# Reshaping a nanobody against the sulfur carrier protein ThiS

The surface at issue is a mixed one: a patch of β-strand rich in small apolar side chains, bordered by glycine-rich loops and by two arginines that supply positive charge. It belongs to the thiamine biosynthesis protein ThiS from Aeromicrobium, a member of the family of small proteins that carry sulfur for building the thiazole ring of thiamine.

Target sequence, ThiS: MTAGHISIVLDGTPTKVPAGSTLRETIARHIDRELDASSAPIDGGRLGVAVAVDGMVVPRGDWHDHLMVDGAAVDVVTATQGG

V49, A50, V76 and V77 provide much of the apolar strand surface. Around it lie the loop from G44 to G48, which carries R46, the loop from G55 to V57, the P59 and R60 pair, and the chain end near T80 and Q81. Such a surface offers apolar contact in the middle, and exposed backbone and charge at the rim.

The binder is a nanobody, a single antibody domain that usually binds through three loops, CDR1, CDR2 and CDR3. Residues in both chains are numbered sequentially.

Starting binder sequence: QVQLVESGGGLVQAGGSLRLSCAVSGRISSNDAMGWFRQAPGKEREFVATIRSSGGSTLYADSVKGRFTISRDTAKNMVFLQMNSLKIEDTALYYCAVIDFDEDSGSPGGDPKIYWGQGTQVTVSS

Structure prediction before any mutation:
């Protein structure tokens, strides 16, 4: 039902996320990493990603307050291994 | 100290093709991604494509998938965007970018350093 989820385009793929999701939650799920309230990885390592929403780069410090909007285009560029 | 120089933009008819090039100079780490963004008139800048230095893994915006191909020559620090089946909505200023995952930007959360080019104009006419 539409009340529980919205559709975004994540790395070019239509993806349903819960309504009210933040960018932090969306990125954490996408990269399979646990993030704290400041969007830093729980394990203390480097996160190694850059994220754009609707073409604009969103710094990690803004992810916790960036709400996902239906139809948003989210692109996640990840580091190669070692980061 | 990192510089990016784009070339290959121009005017082309819809359905046509162009190839963009970006030469990257200066010191970058071995852990990077290179790519392209674009900004159409009256719109926000949007992601187009990236390619990682290791493994060659690519990522494309949905609007260009199947029509655009990104590639790189890592030894020469160049990245290319082959644009086929161009549409009027592809008209934009195309920016090359390098994302250096080993260099901290100094921002909260440790965002990677991103270097941007000046852009090359692509105009698609009907």
């Amino acid at each position: 039902m539409t009340a529980g989820h919205i559709s975004i385009v994540l790395d070019g793929t239509p993806t349903k996320v819960p309504a009210g999701s933040t960018l932090r939650e969306t990125i954490a799920r996408h990269i399979d990493r646990e993030l704290d309230a400041s969007s830093a990885p729980i394990d203390g390592g480097r996160l190694g990603v850059a994220v754009a929403v609707d073409g604009m780069v969103v710094p990690r410090g803004d992810w916790h307050d960036h709400l996902m909007v239906d139809g948003a285009a989210v692109d996640v560029v990840t580091a190669t291994q070692g980061g | 100290q990192v510089q990016l120089v784009e070339s290959g933009g121009g005017l082309v008819q819809a359905g046509g093709s162009l190839r963009l090039s970006c030469a990257v100079s200066g010191r970058i780490s071995s852990n990077d991604a290179m790519g392209w963004f674009r900004q159409a008139p009256g719109k926000e800048r949007e992601f187009v494509a990236t390619i990682r230095s290791s493994g060659g893994s690519t990522l494309y915006a949905d609007s260009v998938k199947g029509r655009f191909t990104i590639s790189r020559d890592t030894a020469k620090n160049m990245v290319f965007l082959q644009m086929n089946s161009l549409k009027i909505e592809d008209t934009a200023l195309y920016y090359c970018a390098v994302i250096d995952f080993d260099e901290d930007s100094g921002s909260p959360g440790g965002d990677p350093k991103i270097y941007w080019g000046q852009g090359t104009q692509v105009t698609v006419s009907s």

Everything reported here, structures and outcomes alike, was computed; nothing was measured in an assay. The starting binder had no reliably predicted placement on ThiS, so its contacts could not be listed. Each candidate was compared with the running best, which at first was this starting binder.

1. The first candidate carried two CDR3 substitutions, P108D and D111K. One put a negative charge in place of a rigid, apolar proline; the other reversed a charge from negative to positive. What the old residues touched was unknown. Together, P108D and D111K appeared to impair predicted binding to the target, and the running best stayed as it was. The new pose was no more dependable than the old, so no contact explains the result.

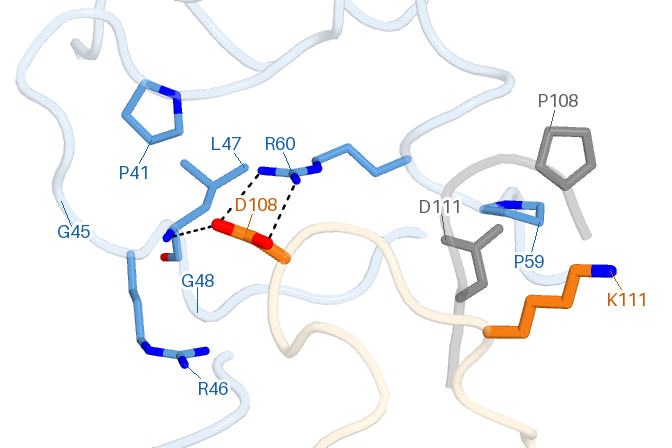
Close-up of P108D and D111K, with the old side chains in gray, the new ones in orange and target residues, among them R46, P59 and R60, in blue. Here and below, any dashes link polar atoms that lie close in one sampled model; a bond that most other predictions lack is treated as absent in the text.

2. The second candidate combined N31Y in CDR1 with F101I, G109L and D111Y in CDR3. The changes exchanged a small amide for an aromatic ring, an aromatic ring for a branched chain, a bare glycine for leucine, and an acid for tyrosine. The old contacts were again unknown. The combined form was predicted to grip the target less tightly, and it was set aside. Without a trustworthy pose, the loss cannot be assigned to any one of the four.

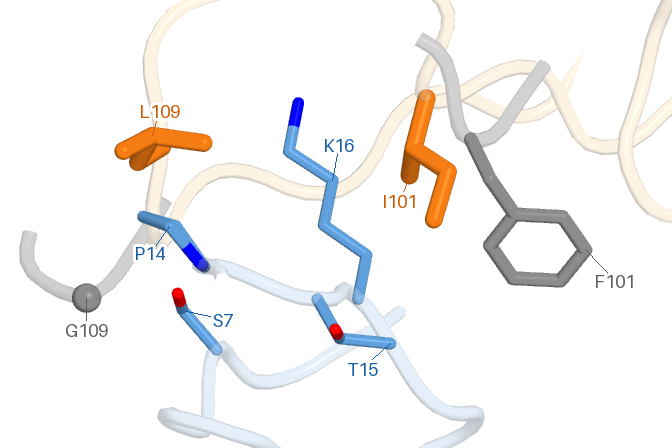
Close-up of F101I and G109L, with target residues S7, P14, T15 and K16.

3. The third candidate joined L59D in CDR2 to P108Y, G110S and D111K in CDR3. L59D replaced an apolar side chain with a charged one, while D111K again reversed a charge. Against the target, the set made for a worse binder by prediction, and the running best was kept. Neither version had a dependable pose, and the cause stays open among the four.

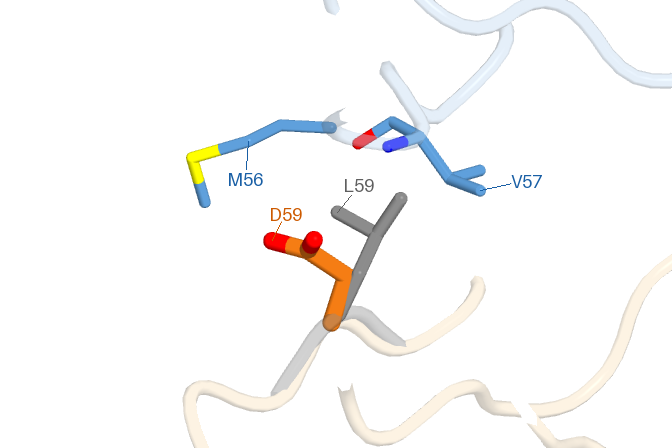
Close-up of L59D, with target residues M56 and V57.

4. The fourth candidate made one substitution, A33I, in CDR1, exchanging a methyl group for a much bulkier branched side chain. What A33 touched, if anything, was not known. A33I appeared to impair predicted binding to the target, and alanine was retained. Added bulk may have been poorly tolerated here, but no reliable contacts were available to test that idea.

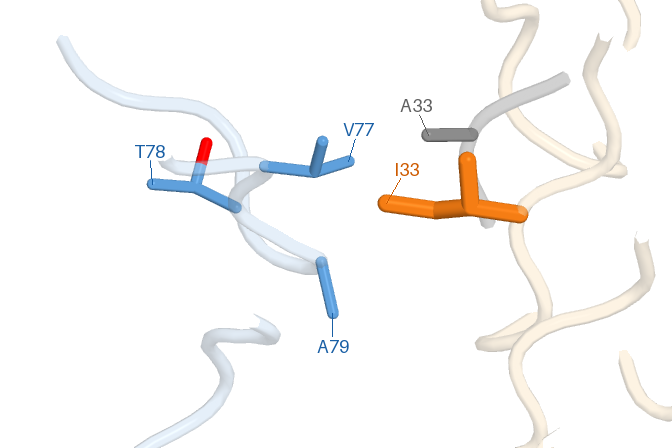
Close-up of A33I, with target residues V77, T78 and A79.

5. The fifth candidate brought together R52F in CDR2 with F101V and G109S in CDR3. An arginine gave way to an aromatic ring, a phenylalanine to a small branched chain, and a glycine to serine. The modelled form with all three gripped the target less tightly, so none was carried forward. The old and new poses were both uncertain, and the contacts give no reason.

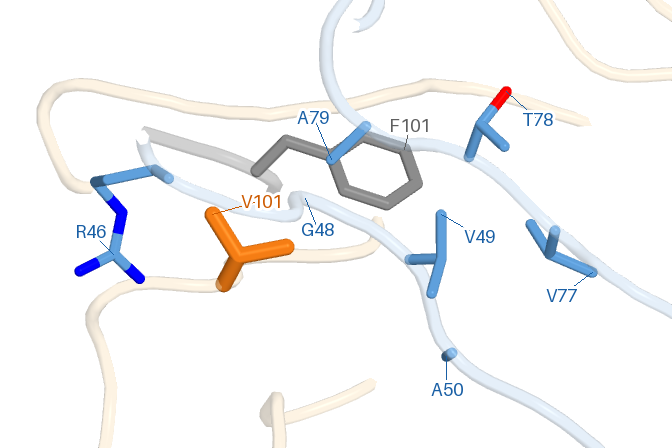
Close-up of F101V, with target residues including V49, A50, V77 and A79.

6. The sixth candidate paired N31Y in CDR1 with T50I and S54G in CDR2. The first two added bulk, whereas S54G removed a side chain altogether. Against the target, the trio was expected to make for a worse binder, and the running best stood. Nothing in the uncertain poses shows which substitution was at fault, or whether one of them was harmless.

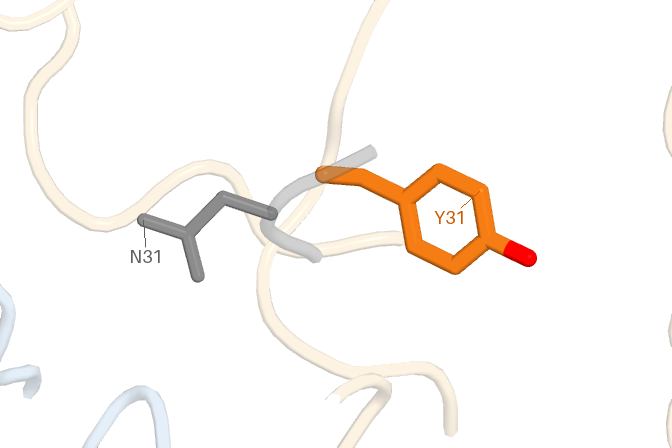
Close-up of N31Y, with no target residue near enough to be drawn.

7. The seventh candidate carried R52Q in CDR2 together with G106D and G110A in CDR3, still starting from a binder with no known contacts. As a set, the three appeared to improve predicted binding to the target, and they became the running best. A usable pose now emerged. The side chain of Q52 hydrogen-bonded to T78, both to its backbone and to its side chain, and lay against T80. The backbone of A110 hydrogen-bonded to R60, while D106 had no steady contact. Glutamine is polar but uncharged, which may suit T78, though the gain belongs to the set.

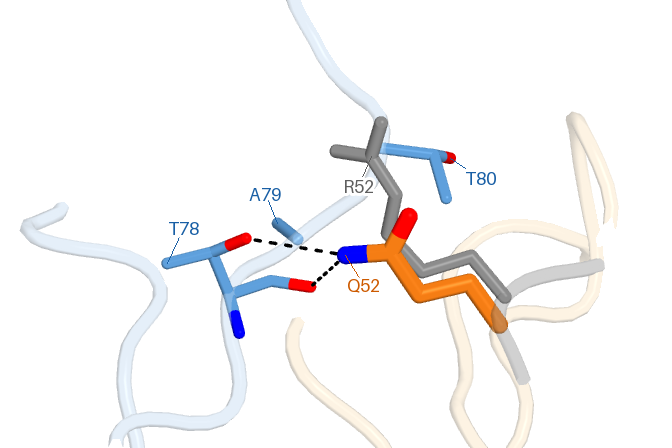
Close-up of R52Q, with target residues T78, A79 and T80.

8. The eighth candidate combined L59I in CDR2 with I114T in CDR3. L59 had rested against D11 and D75, and I114 against V57. The doubly substituted form was predicted to grip the target far less tightly, and the running best was unchanged. The dependable pose was lost. Threonine is more polar than isoleucine and so a poorer partner for V57, which may have contributed, but L59I could equally be to blame.

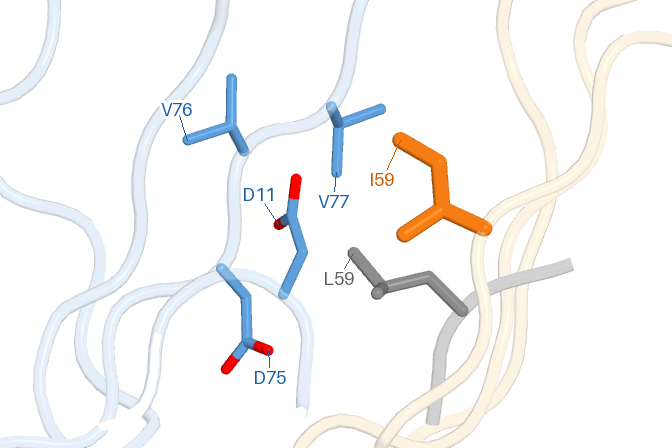
Close-up of L59I, with target residues D11, D75, V76 and V77.

9. The ninth candidate carried N31P in CDR1 with I99V and P108N in CDR3. N31 had lain lightly near A79, T80 and Q81; I99 had packed against A50 and V77; P108 had only grazed G44. Against the target, the three together made for a much worse binder in the predictions, and they were dropped. No dependable pose remained. Valine offers less apolar surface than isoleucine to A50 and V77, one possible factor among three.

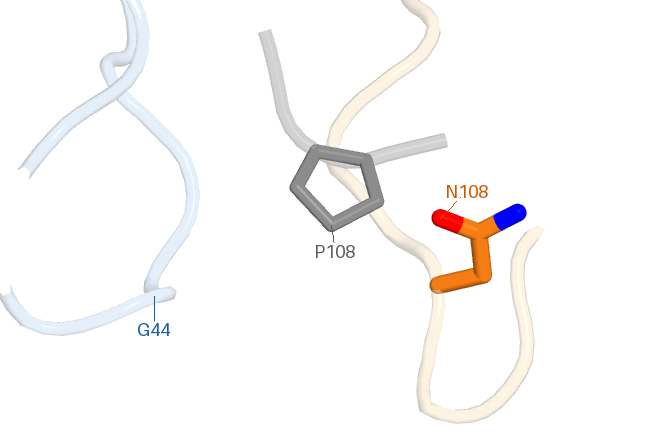
Close-up of P108N, with target residue G44.

10. The tenth candidate made the single substitution S54G in CDR2, where the serine had packed against T80. S54G appeared to improve predicted binding to the target, and glycine was carried forward. The backbone of G54 now hydrogen-bonded to T80. With no side chain in the way, the loop may have been freer to make that contact.

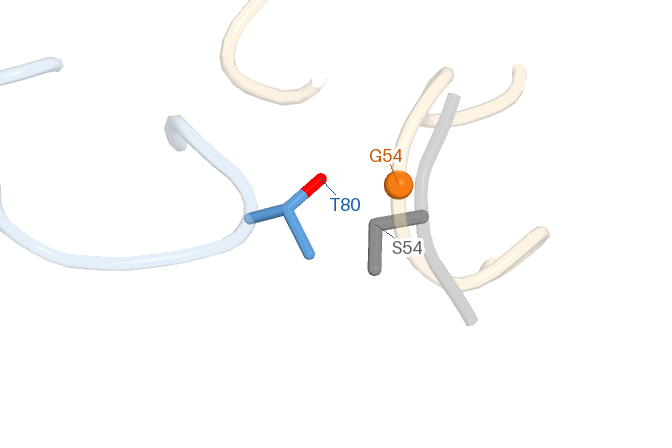
Close-up of S54G, with target residue T80.

11. The eleventh candidate combined three CDR3 substitutions, I99K, G109D and D111Y. I99 had packed against V77, and G109 had lightly touched A40 and R60. D111 had packed against P59 and R60, its side chain hydrogen-bonding to the backbone of R60. The triple form was predicted to grip the target far less tightly, and it was rejected. The dependable pose disappeared. A charged lysine is a poor match for apolar V77, though the other two changes may also have done harm.

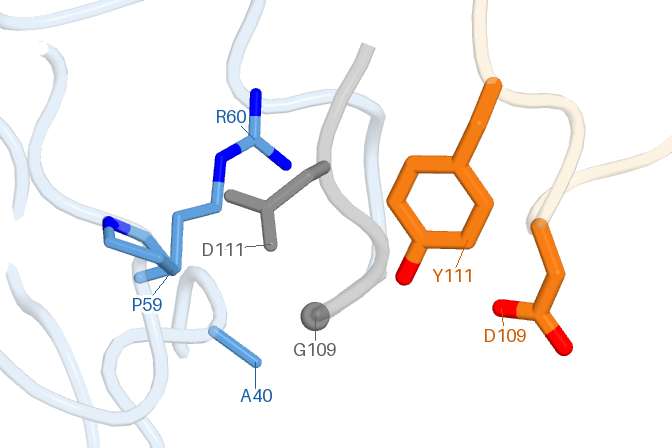
Close-up of G109D and D111Y, with target residues A40, P59 and R60.

12. The twelfth candidate paired N31L in CDR1 with I99F in CDR3. N31 had lightly touched A79, T80, Q81 and G83, and I99 had packed against V77. Against the target, the pair made for a worse binder by prediction, so both old residues stayed. F99 did reach A50, V57 and V77, and L31 lay lightly near R46, A79 and T80. Elsewhere, however, the binder lost the backbone hydrogen bond from S30 to T80, the packing of L59 on V77, and the salt bridge between D102 and R46. The larger apolar contact probably did not repay those losses.

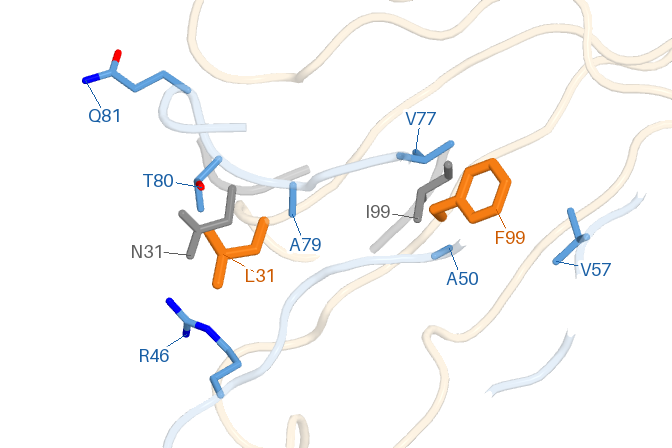
Close-up of N31L and I99F, with target residues including R46, A50, V57, V77 and T80.

13. The thirteenth candidate tested I99L alone. The isoleucine, in CDR3, had packed against V77. I99L appeared to impair predicted binding to the target, and isoleucine was kept. Leucine packed against the same V77, so the listed contacts do not account for the drop.

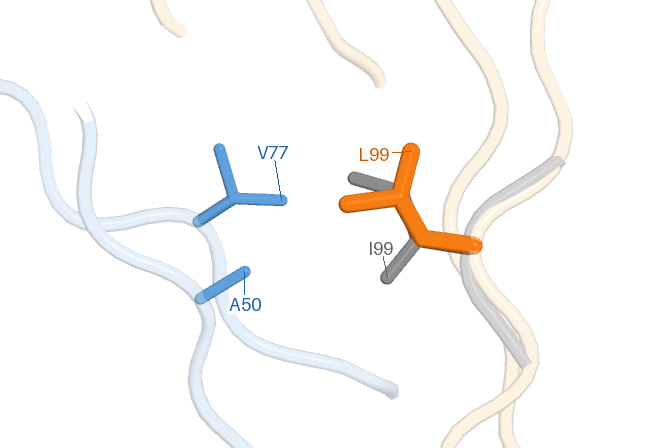
Close-up of I99L, with target residues A50 and V77.

14. The fourteenth candidate made the single substitution F101Y in CDR3, adding a hydroxyl group to an aromatic ring. F101 had packed against G48, V49, A50, V77, T78 and A79. The F101Y form was predicted to grip the target far less tightly, and phenylalanine remained. The pose ceased to be dependable. The likely reason is that a polar hydroxyl sits badly in such a largely apolar setting.

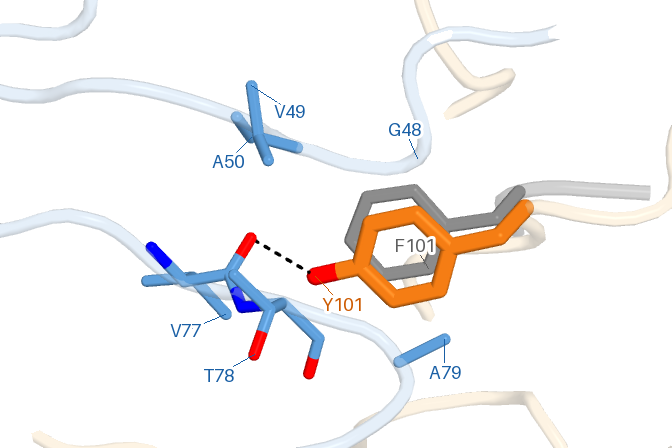
Close-up of F101Y, with target residues G48, V49, A50, V77, T78 and A79.

15. The fifteenth candidate joined S53A in CDR2 to E103Y, S107N and G109A in CDR3. S53 had grazed T80, G109 had lightly touched A40 and R60, and E103 and S107 had made no steady contact. Against the target, the four made for a better binder in the predictions and became part of the running best. A109 now packed against A40, the backbone of Y103 hydrogen-bonded to R46, and the side chain of N31 hydrogen-bonded to the backbone of T80. A53 still only grazed T80, N107 touched nothing steadily, and I99 lost its packing on V77. The added methyl of A109 may have helped beside A40, but the four were not separated.

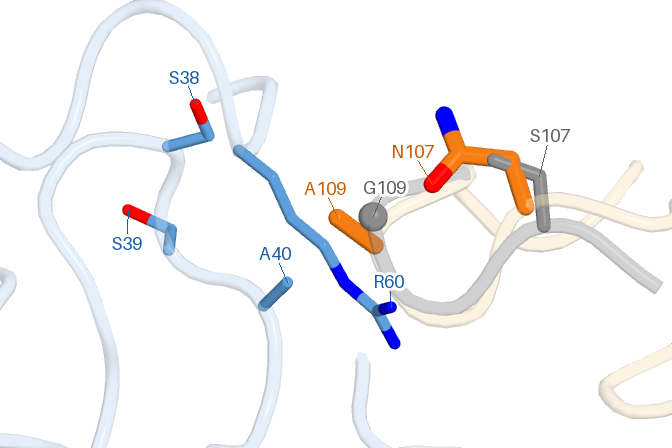
Close-up of S107N and G109A, with target residues S38, S39, A40 and R60.

16. The sixteenth candidate made the single substitution S105R in CDR3. The backbone of S105 had hydrogen-bonded to R46. S105R appeared to have almost no effect on predicted binding to the target, and the running best kept its serine. R105 had no steady contact, so the lost hydrogen bond was probably worth little.

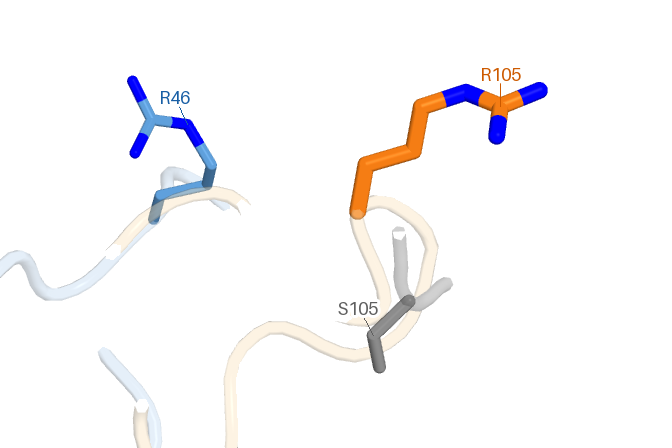
Close-up of S105R, with target residue R46.

17. The seventeenth candidate tested F101L alone in CDR3. F101 had packed against G48, V49, V77, T78 and A79. The F101L form was predicted to grip the target less tightly, and phenylalanine was retained. Leucine still reached all of those residues, and A50 too, but the hydrogen bond from the side chain of N31 to the backbone of T80 was lost. Leucine lacks the broad, flat ring of phenylalanine, which may be why similar contacts were worth less.

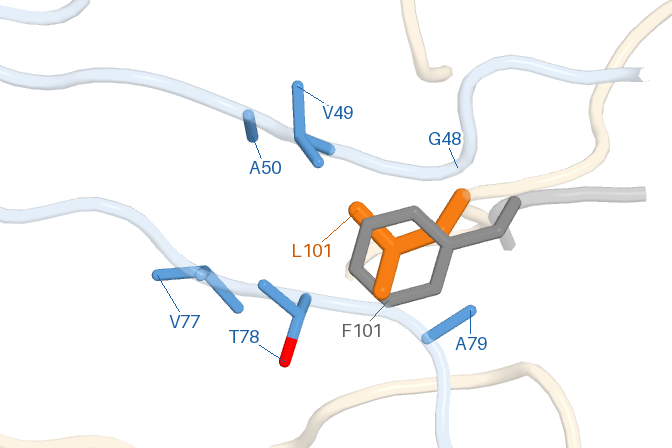
Close-up of F101L, with target residues including V49, A50, V77 and A79.

18. The eighteenth candidate combined M34L in CDR1 with I99L in CDR3. M34 had made no steady contact, and I99 had lightly touched A50 and V77. Against the target, the pair made for a better binder by prediction, and both were carried forward. Neither new leucine changed its own listed contacts. Instead, F101 gained packing on A50, and P108 on G45 and R46, while the backbone hydrogen bond from A110 to R60 was lost. I99L alone had fared worse in an earlier background, so its value appears to depend on its surroundings, perhaps including L34.

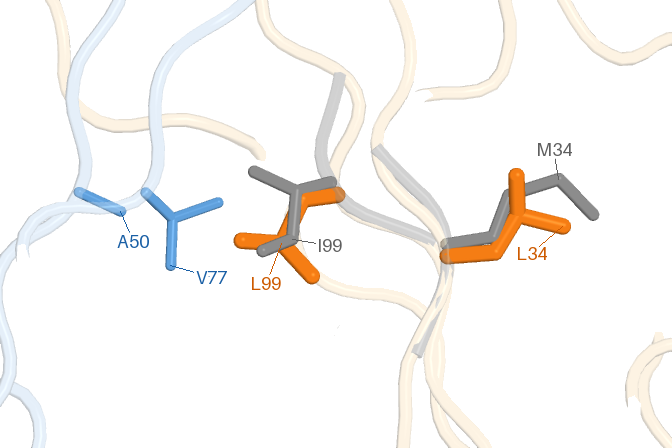
Close-up of M34L and I99L, with target residues A50 and V77.

19. The nineteenth candidate carried G54S and G56E in CDR2 with F101L and A109G in CDR3. G54 had grazed T80 and G56 had touched nothing steadily. F101 had packed against G48, V49, A50, V77, T78 and A79; A109 had packed against A40 and R60, with a backbone hydrogen bond to R60. Together, the four appeared to impair predicted binding to the target severely, and the running best stood. L101 lost V77, S54 lost T80, G109 only grazed A40 and R60, and E56 merely brushed Q81. Side-chain hydrogen bonds from N31 to the backbone of Q81 and from Q52 to the backbone of T78 also vanished. New backbone hydrogen bonds to R60 from L101, P108 and A110 evidently did not compensate, but the harm cannot be divided among the four.

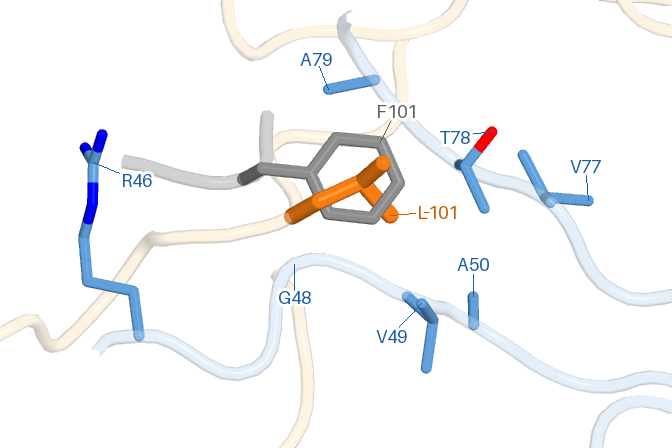
Close-up of F101L, with target residues including R46, V49, A50, V77 and A79.

The overall best was therefore the eighteenth candidate, predicted to be far better than the starting binder, with a pose of moderate confidence. It carries M34L, R52Q, S53A, S54G, I99L, E103Y, G106D, S107N, G109A and G110A.

Sequence of the best binder: QVQLVESGGGLVQAGGSLRLSCAVSGRISSNDALGWFRQAPGKEREFVATIQAGGGSTLYADSVKGRFTISRDTAKNMVFLQMNSLKIEDTALYYCAVLDFDYDSDNPAADPKIYWGQGTQVTVSS

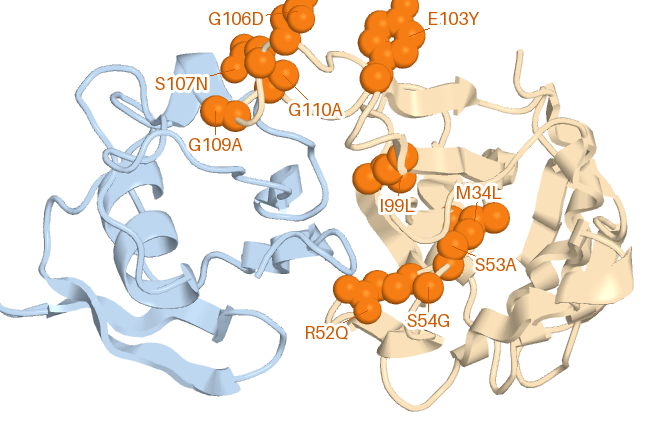
The whole complex of the best binder (pale orange) on ThiS (pale blue), with the side chains that differ from the start shown as orange spheres.

What this target wants, as far as the predictions go, is an aromatic, apolar anchor at its center. F101 fills that role against V49, A50, V77 and their neighbors. Tyrosine and leucine were each predicted to be worse there when tried alone, and isoleucine and valine came only in losing sets. Position 59 seems to favor leucine, which lies against V76, V77, D11 and D75, though its replacements were never tested alone. Position 99 calls for a modest apolar side chain, with leucine favored only in the later background and alongside L34.

At the rim, the predictions favor small or polar residues. Q52 bonds to T78, and N31 bonds to the backbone of T80 and Q81; tyrosine, proline and leucine at position 31 appeared only in losing combinations. Glycine at 54 is supported by a direct test. Alanine at 109 suits the contact with A40 and R60, although it arrived with other changes. Near R46 and R60, acidic residues look sensible: D102 forms a salt bridge with R46, and D111 contacts R60. Lysine or tyrosine at 111 always accompanied a loss, but never alone. P108, which packs against G45 and R46, is likewise best left in place on present evidence. Above all, the predictions advise against putting polar groups or charge into the apolar center, and against trading the rim's hydrogen bonds for bulk.